Interviewer: What chemical problem does this site pose?

Designer: The target, the ribosomal processing cysteine protease Prp from Eubacteriales, offers greasy helix surfaces dotted with charges, beside a strand with exposed backbone. A binder has to cover the nonpolar parts while satisfying the polar ones. All the structures and binding outcomes here are computational estimates, and none has been measured.

Interviewer: The target sequence is: MEQKSRQAVWRVYRSISMLSIQIEWSKEKFELNVVGHAGYAEHGKDIVCAAVSVIVGMLANEIENHEEMYPGQQVEVKSGLAMIHTAYRSKLRANIVFGMVVDALLALEEQYPEYIKILISKTMGVWG

The starting nanobody, numbered sequentially along its chain, is: QVQLQESGGGLVQSGGSLRLSCAASRNNIILVAMGWYRQAPGNQRELVASIRLSSATKYVDSVKGRFTISRDIAENTVYLQMNSLNPEDTAVYYCKGTYRRLGESYDYWGKGTQVTVSS

How do they meet?

Designer: The binder's CDR1 touches target Trp25 and Lys122, CDR2 lies on the helix around Asp103, and CDR3 follows the strand around Ile118. Each variant is compared with the template, the best design so far.

Interviewer: What does Ala33→Thr + Ser55→Leu do to the binder?

Designer: It brings a predicted gain and becomes the template. Position 33 stays off the target, while Leu55 grazes target Asn95 and Ile96, which serine did not steadily reach. The added nonpolar surface may help, though neither mutation is isolated.

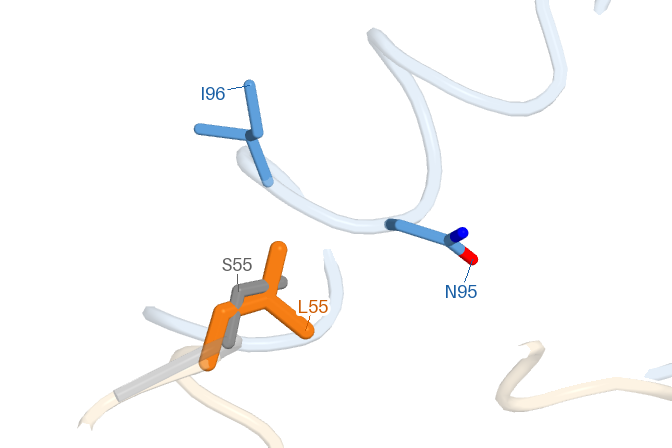
Ser55→Leu beside target Asn95 and Ile96, with the old side chain gray, the new one orange and target residues blue. In every panel, a dashed line is a polar contact in that particular model; the discussion ignores those that don't recur across predictions.

Interviewer: And Leu31→Phe + Leu102→Arg?

Designer: That is predicted to bind worse, with no reliable pose. Leu31 has no steady contact, but Leu102 pairs its backbone with target Ile118. Arginine might sit poorly near target Lys117.

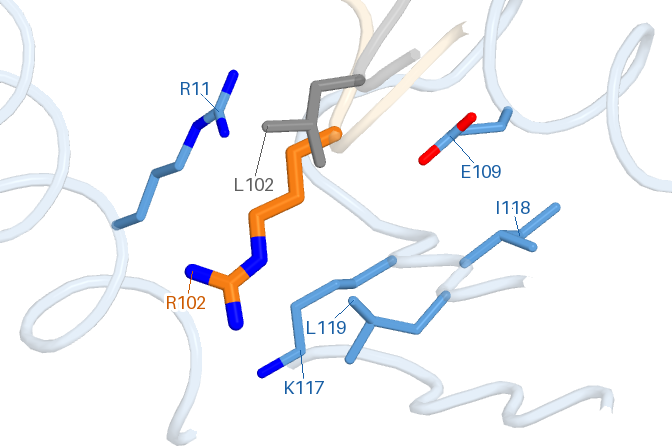
Leu102→Arg with target Arg11, Glu109, Lys117, Ile118 and Leu119.

Interviewer: What about Asn28→Leu + Arg100→Tyr + Leu102→Lys?

Designer: A large predicted loss, and the pose is uncertain. Tyrosine cannot replace Arg100's salt bridge to target Glu109. The other mutations alter residues whose backbones bond to target Lys122 and Ile118, so blame may be shared.

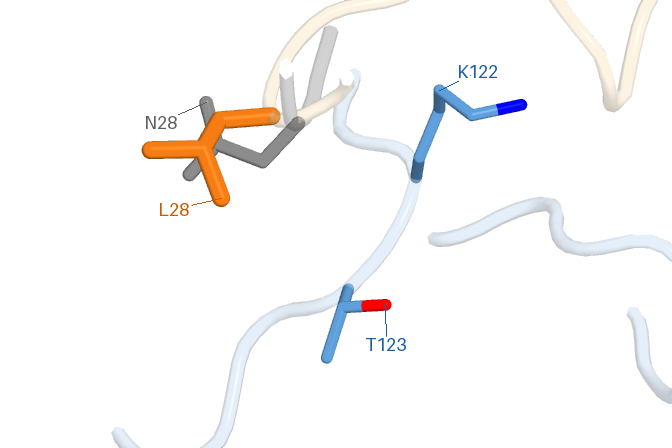
Asn28→Leu beside target Lys122 and Thr123.

Interviewer: Leu53→Trp + Arg100→Met + Leu102→Trp?

Designer: This is predicted to be strongly deleterious, with no dependable placement. Methionine also forfeits the salt bridge, and tryptophan may be too large where Leu53 rests against target Gly99 and Val102.

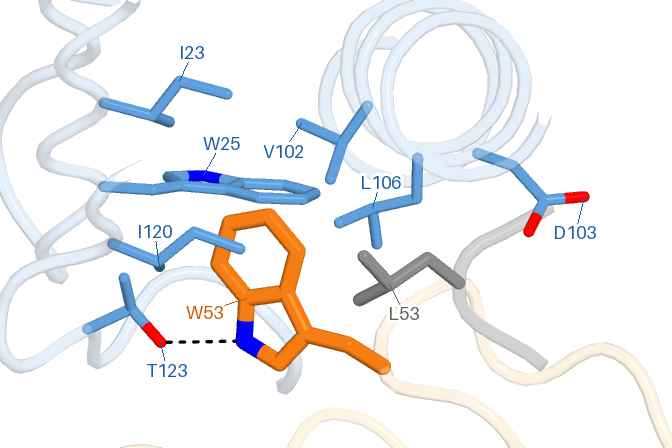
Leu53→Trp among target residues including Trp25, Val102, Asp103 and Leu106.

Interviewer: How does Ile29→Gly + Leu102→Tyr + Gly103→Ser fare?

Designer: It is predicted to bind better and is carried forward. Residue 102's backbone bond moves from target Ile118 to Ile120, and the tyrosine rests on Ser121. Ser103 brushes target Ile118 and Leu119, giving up glycine's bond to Glu109, while Gly29 remains peripheral. Binder Asn27 also gains a hydrogen bond to target Lys122. CDR3 appears to shift along the strand, but no single mutation can take the credit.

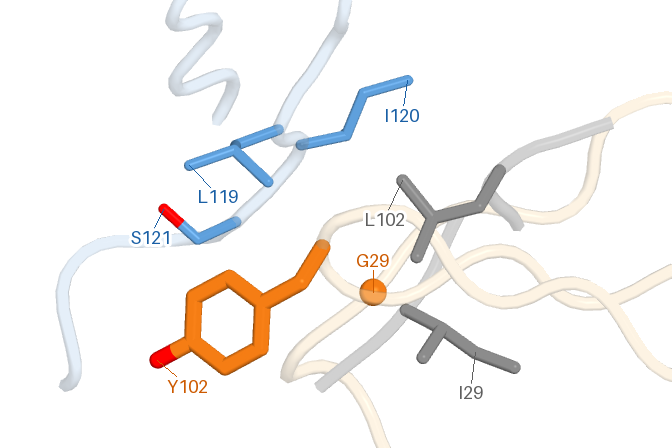
Leu102→Tyr and Ile29→Gly with target Leu119, Ile120 and Ser121, the old binder laid onto the new pose.

Interviewer: What follows from Ser54→Asn + Tyr102→Ser?

Designer: Binding is predicted to weaken sharply, and no pose is trustworthy. Ser54 hydrogen-bonds to target Asp103, and Tyr102 covers target Ser121, so both ends of the interface are altered.

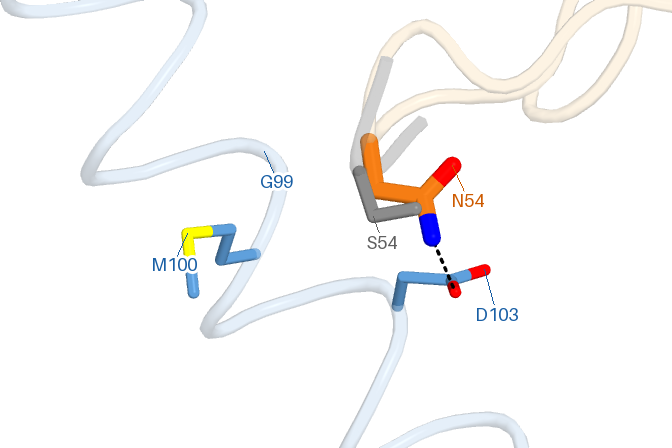
Ser54→Asn with target Gly99, Met100 and Asp103.

Interviewer: And Ser54→Asn + Tyr102→Leu?

Designer: That is predicted to be neutral, so the template stays. Asn54 keeps the bond to target Asp103, and Leu102 keeps the backbone pairing with Ile120, though it loses Ser121. Only position 102 differs from the previous variant, so leucine suits it better than serine here, perhaps through its nonpolar bulk.

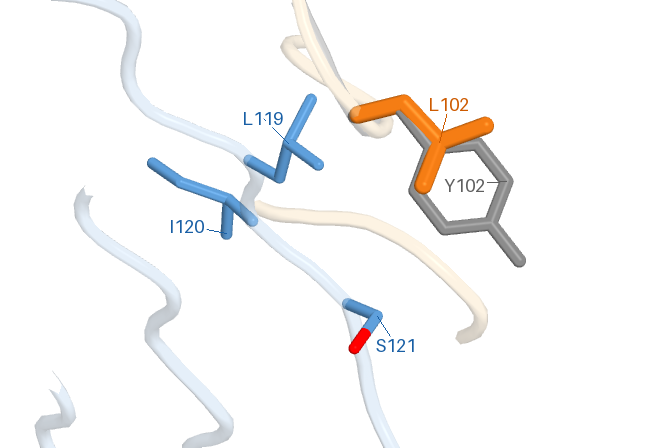
Tyr102→Leu beside target Leu119, Ile120 and Ser121.

Interviewer: What about Arg52→Thr + Leu53→Trp?

Designer: By the model, it is far less likely to bind, and its pose is unresolved. Threonine cannot make Arg52's salt bridge to target Asp103, and tryptophan again may crowd the helix.

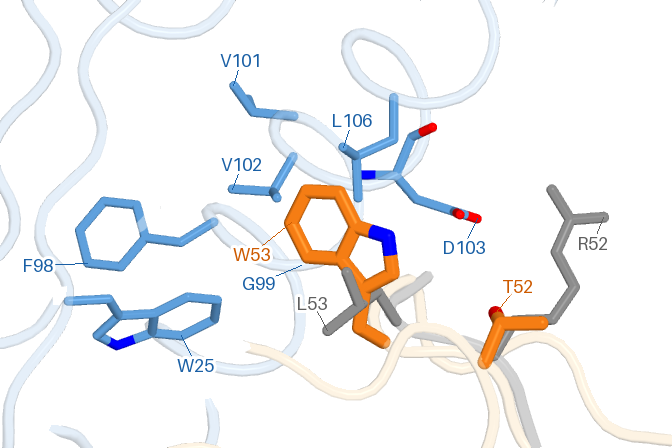
Leu53→Trp and Arg52→Thr near target Gly99, Val102 and Asp103, the variant laid onto the earlier design's pose.

Interviewer: Leu53→Phe + Tyr102→Met?

Designer: A large predicted loss, without a credible pose. Leu53 fits against target Gly99, Val102 and Asp103, where a rigid ring may not. Losing tyrosine's contact with target Ser121 could also contribute.

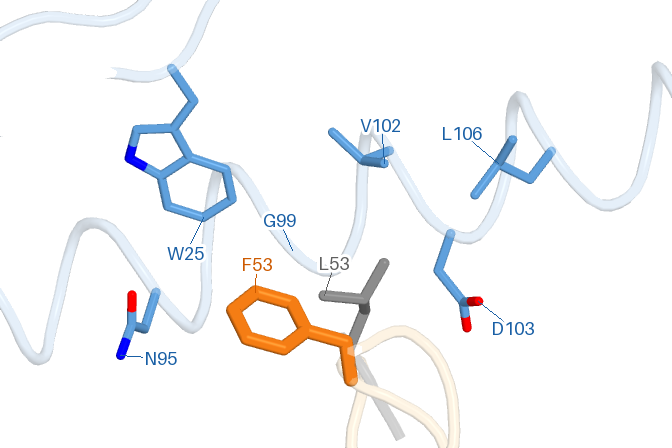
Leu53→Phe among target residues including Gly99, Val102 and Asp103.

Interviewer: How about Arg52→Lys + Ala56→Ser + Arg101→Leu?

Designer: Predicted binding is about unchanged, and the template stands. Lys52 only skims target Asp103, losing the salt bridge, and position 56 makes no steady contact. Leu101 settles on target Ser121, whereas arginine merely grazed Ile120. A gain and a loss may cancel.

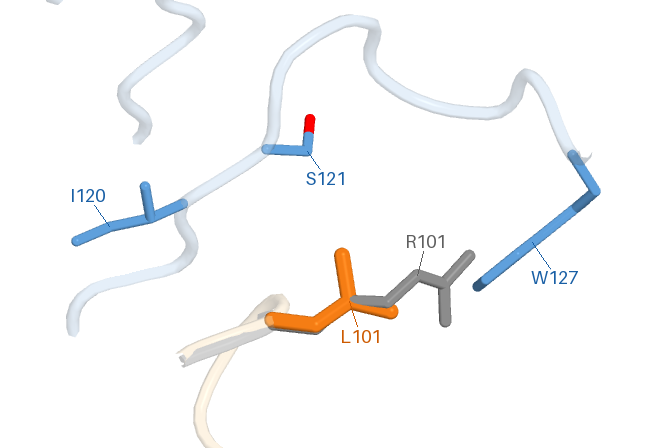
Arg101→Leu with target Ile120, Ser121 and Trp127.

Interviewer: And Tyr102→Leu + Ser103→Gly?

Designer: This is predicted to bind much worse. Leu102 keeps its backbone bond to target Ile120 but loses Ser121, and Gly103 touches the strand lightly, as serine did. Leu102 is tolerated alongside Asn54, so suspicion falls on glycine, which may loosen the loop. The contacts alone don't explain the size of the drop.

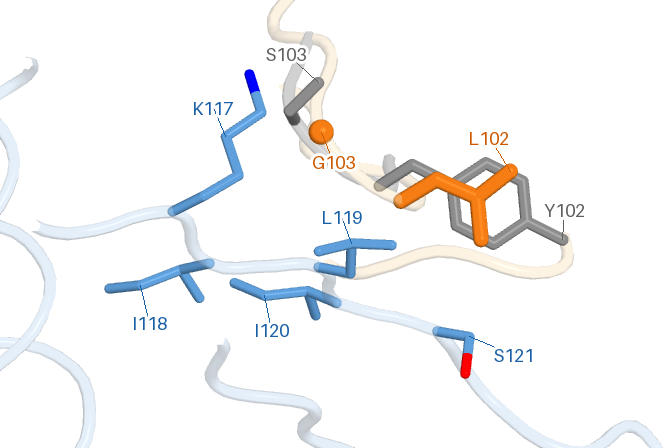
Tyr102→Leu and Ser103→Gly along target Lys117 through Ser121.

Interviewer: What does Ile30→Leu + Ser54→Asn + Tyr102→Ile do?

Designer: It is predicted to weaken binding greatly, leaving no convincing pose. Asn54 is tolerated elsewhere, which points toward the other mutations. Leucine may fit target Trp25 and Ile120 less well than Ile30 does, and isoleucine may cover Ser121 less well than tyrosine.

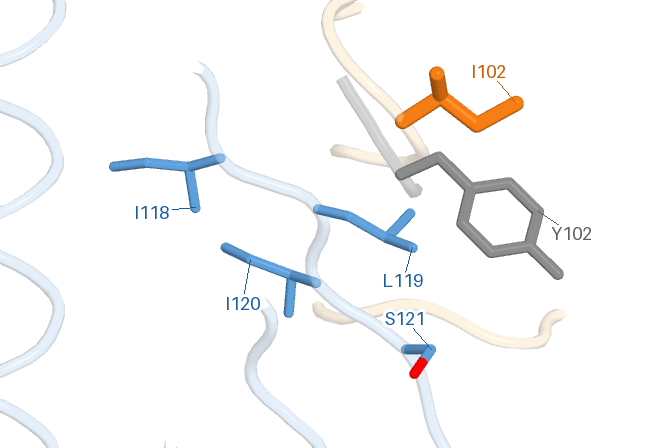
Tyr102→Ile beside target Ile118 through Ser121.

Interviewer: Arg100→Ser + Tyr102→Gln + Ser103→Gly?

Designer: The predicted loss is large, and the placement unreliable. Arg100 pairs with target Glu109, bonds to the Ile118 backbone and leans on Ile120. Serine is too short to do all that, and the ring at 102 and the serine at 103 go too.

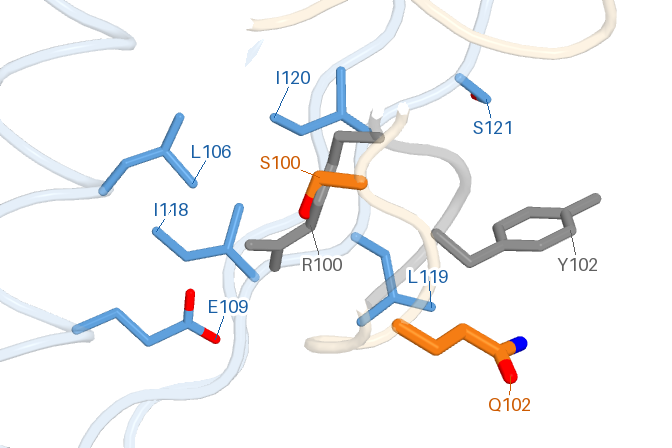
Tyr102→Gln and Arg100→Ser with target residues including Glu109, Ile118, Ile120 and Ser121.

Interviewer: What about Leu55→Glu + Tyr102→Ser?

Designer: That is predicted to be deleterious. In the template Leu55 sits against target Asn95 and Ile96, which glutamate scarcely reaches. Ser102 keeps the backbone bond to target Ile120 but loses Ser121, suggesting that side-chain coverage matters beyond the backbone pairing.

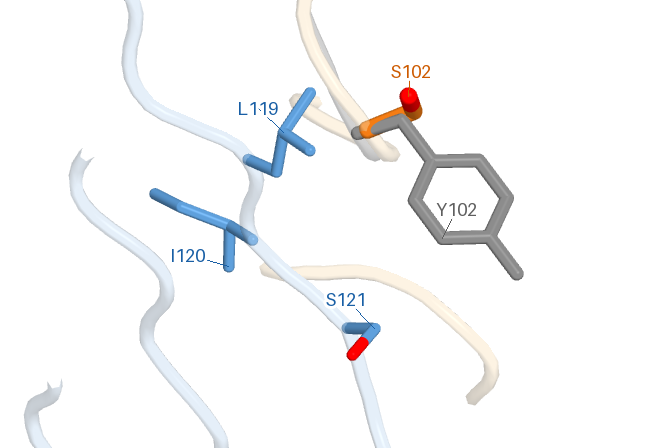
Tyr102→Ser beside target Leu119, Ile120 and Ser121.

Interviewer: And Leu55→Asn + Ser103→Ile?

Designer: It is much less likely to bind, by the model. Asn55 loosens the contact with target Asn95 and Ile96. Ile103 makes fuller contact with target Lys117 and Leu119, yet that does not rescue the variant. A polar residue at 55 may be costly, or isoleucine may strain the loop.

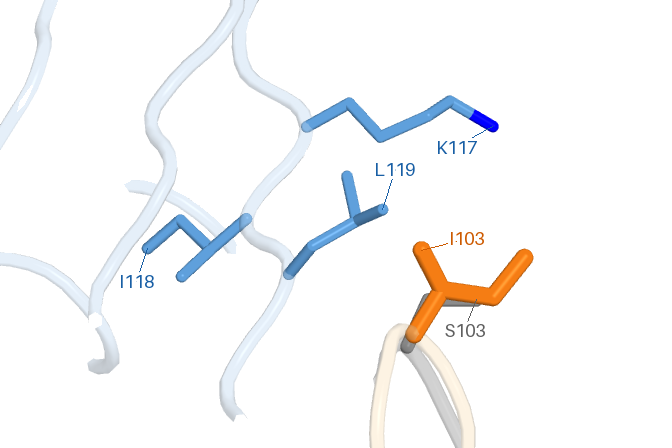
Ser103→Ile with target Lys117, Ile118 and Leu119.

Interviewer: How does Leu31→Phe + Arg101→Leu fare?

Designer: It gives a large predicted gain and becomes the template. Leu101 again rests on target Ser121, this time with Arg52's salt bridge intact. Binder Asn28 gains hydrogen bonds to the backbone of target Lys122 and Thr123, while binder Asn27 and Ala74 lose theirs to Lys122. Phe31 has no steady target contact, so any contribution is probably indirect. Its presence here suggests that Arg102 drove the earlier loss.

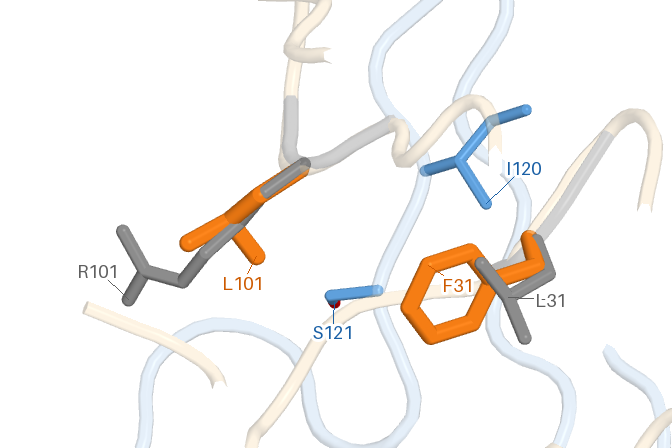
Arg101→Leu and Leu31→Phe with target Ile120 and Ser121.

Interviewer: What about Ile30→Trp + Arg100→Tyr?

Designer: Predicted binding falls steeply, and no pose holds up. Tryptophan may overfill Ile30's place against target Trp25 and Ile120, while tyrosine removes the charge that pairs with Glu109.

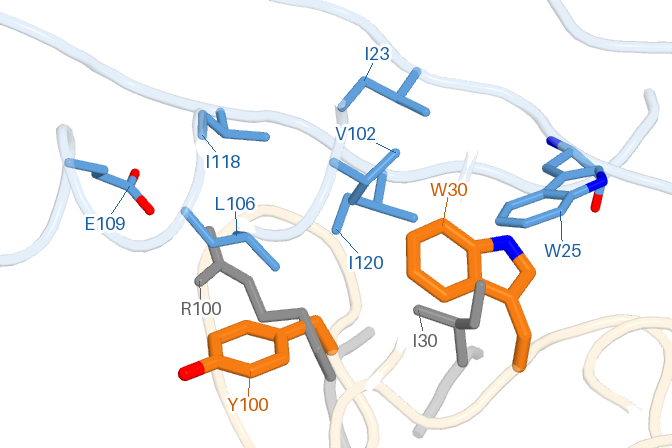
Ile30→Trp and Arg100→Tyr among target residues including Trp25, Glu109 and Ile120.

Interviewer: And Ile30→Met + Tyr102→Ile?

Designer: This is predicted to bind far worse. Met30 still touches target Trp25 and Ile120. Ile102 keeps the backbone bond but loses tyrosine's contacts with target Ser121 and Met124, and binder Asn28 loses its added bonds. The ring may help organize this corner, although methionine could share the blame.

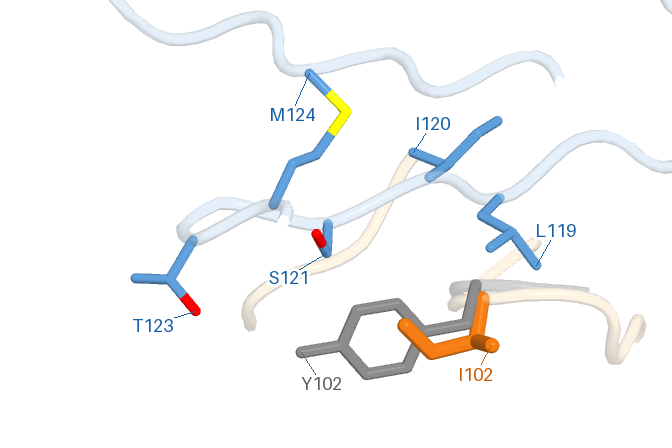
Tyr102→Ile with target residues including Ile120, Ser121 and Met124.

Interviewer: Which design comes out best?

Designer: The one carrying Ile29→Gly + Leu31→Phe + Ala33→Thr + Ser55→Leu + Arg101→Leu + Leu102→Tyr + Gly103→Ser. It is predicted to bind far better than the start, with a confidently modelled interface.

Its sequence is: QVQLQESGGGLVQSGGSLRLSCAASRNNGIFVTMGWYRQAPGNQRELVASIRLSLATKYVDSVKGRFTISRDIAENTVYLQMNSLNPEDTAVYYCKGTYRLYSESYDYWGKGTQVTVSS

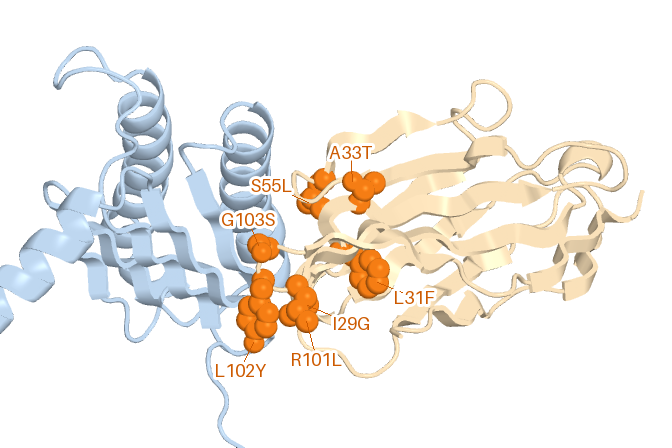
The final complex, target pale blue and binder pale orange, with side chains that differ from the start as orange spheres.

Interviewer: So what does this target want from a binder?

Designer: The predictions favor arginines at binder positions 52 and 100, pairing with target Asp103 and Glu109, and a small hydrogen-bonding residue at 54. They favor aliphatic side chains on the nonpolar patches: Ile30 against target Trp25 and Ile120, Leu53 against Gly99 and Val102, and Leu55 against Asn95 and Ile96.

Along the strand, they favor binder Leu101, Tyr102 and Ser103, with backbone pairing to target Ile120 and coverage of Ser121 and Met124. Binder Asn28 bonds to the adjoining loop, and framework Asp72 and Glu75 pair with target Lys91 and Lys27, though those two are never varied.

Because the mutations come in groups, the warnings are inferences: avoid aromatic bulk at 30 and 53, polar residues at 55, losing Arg100, small or positively charged residues at 102, and glycine at 103 once the loop has shifted.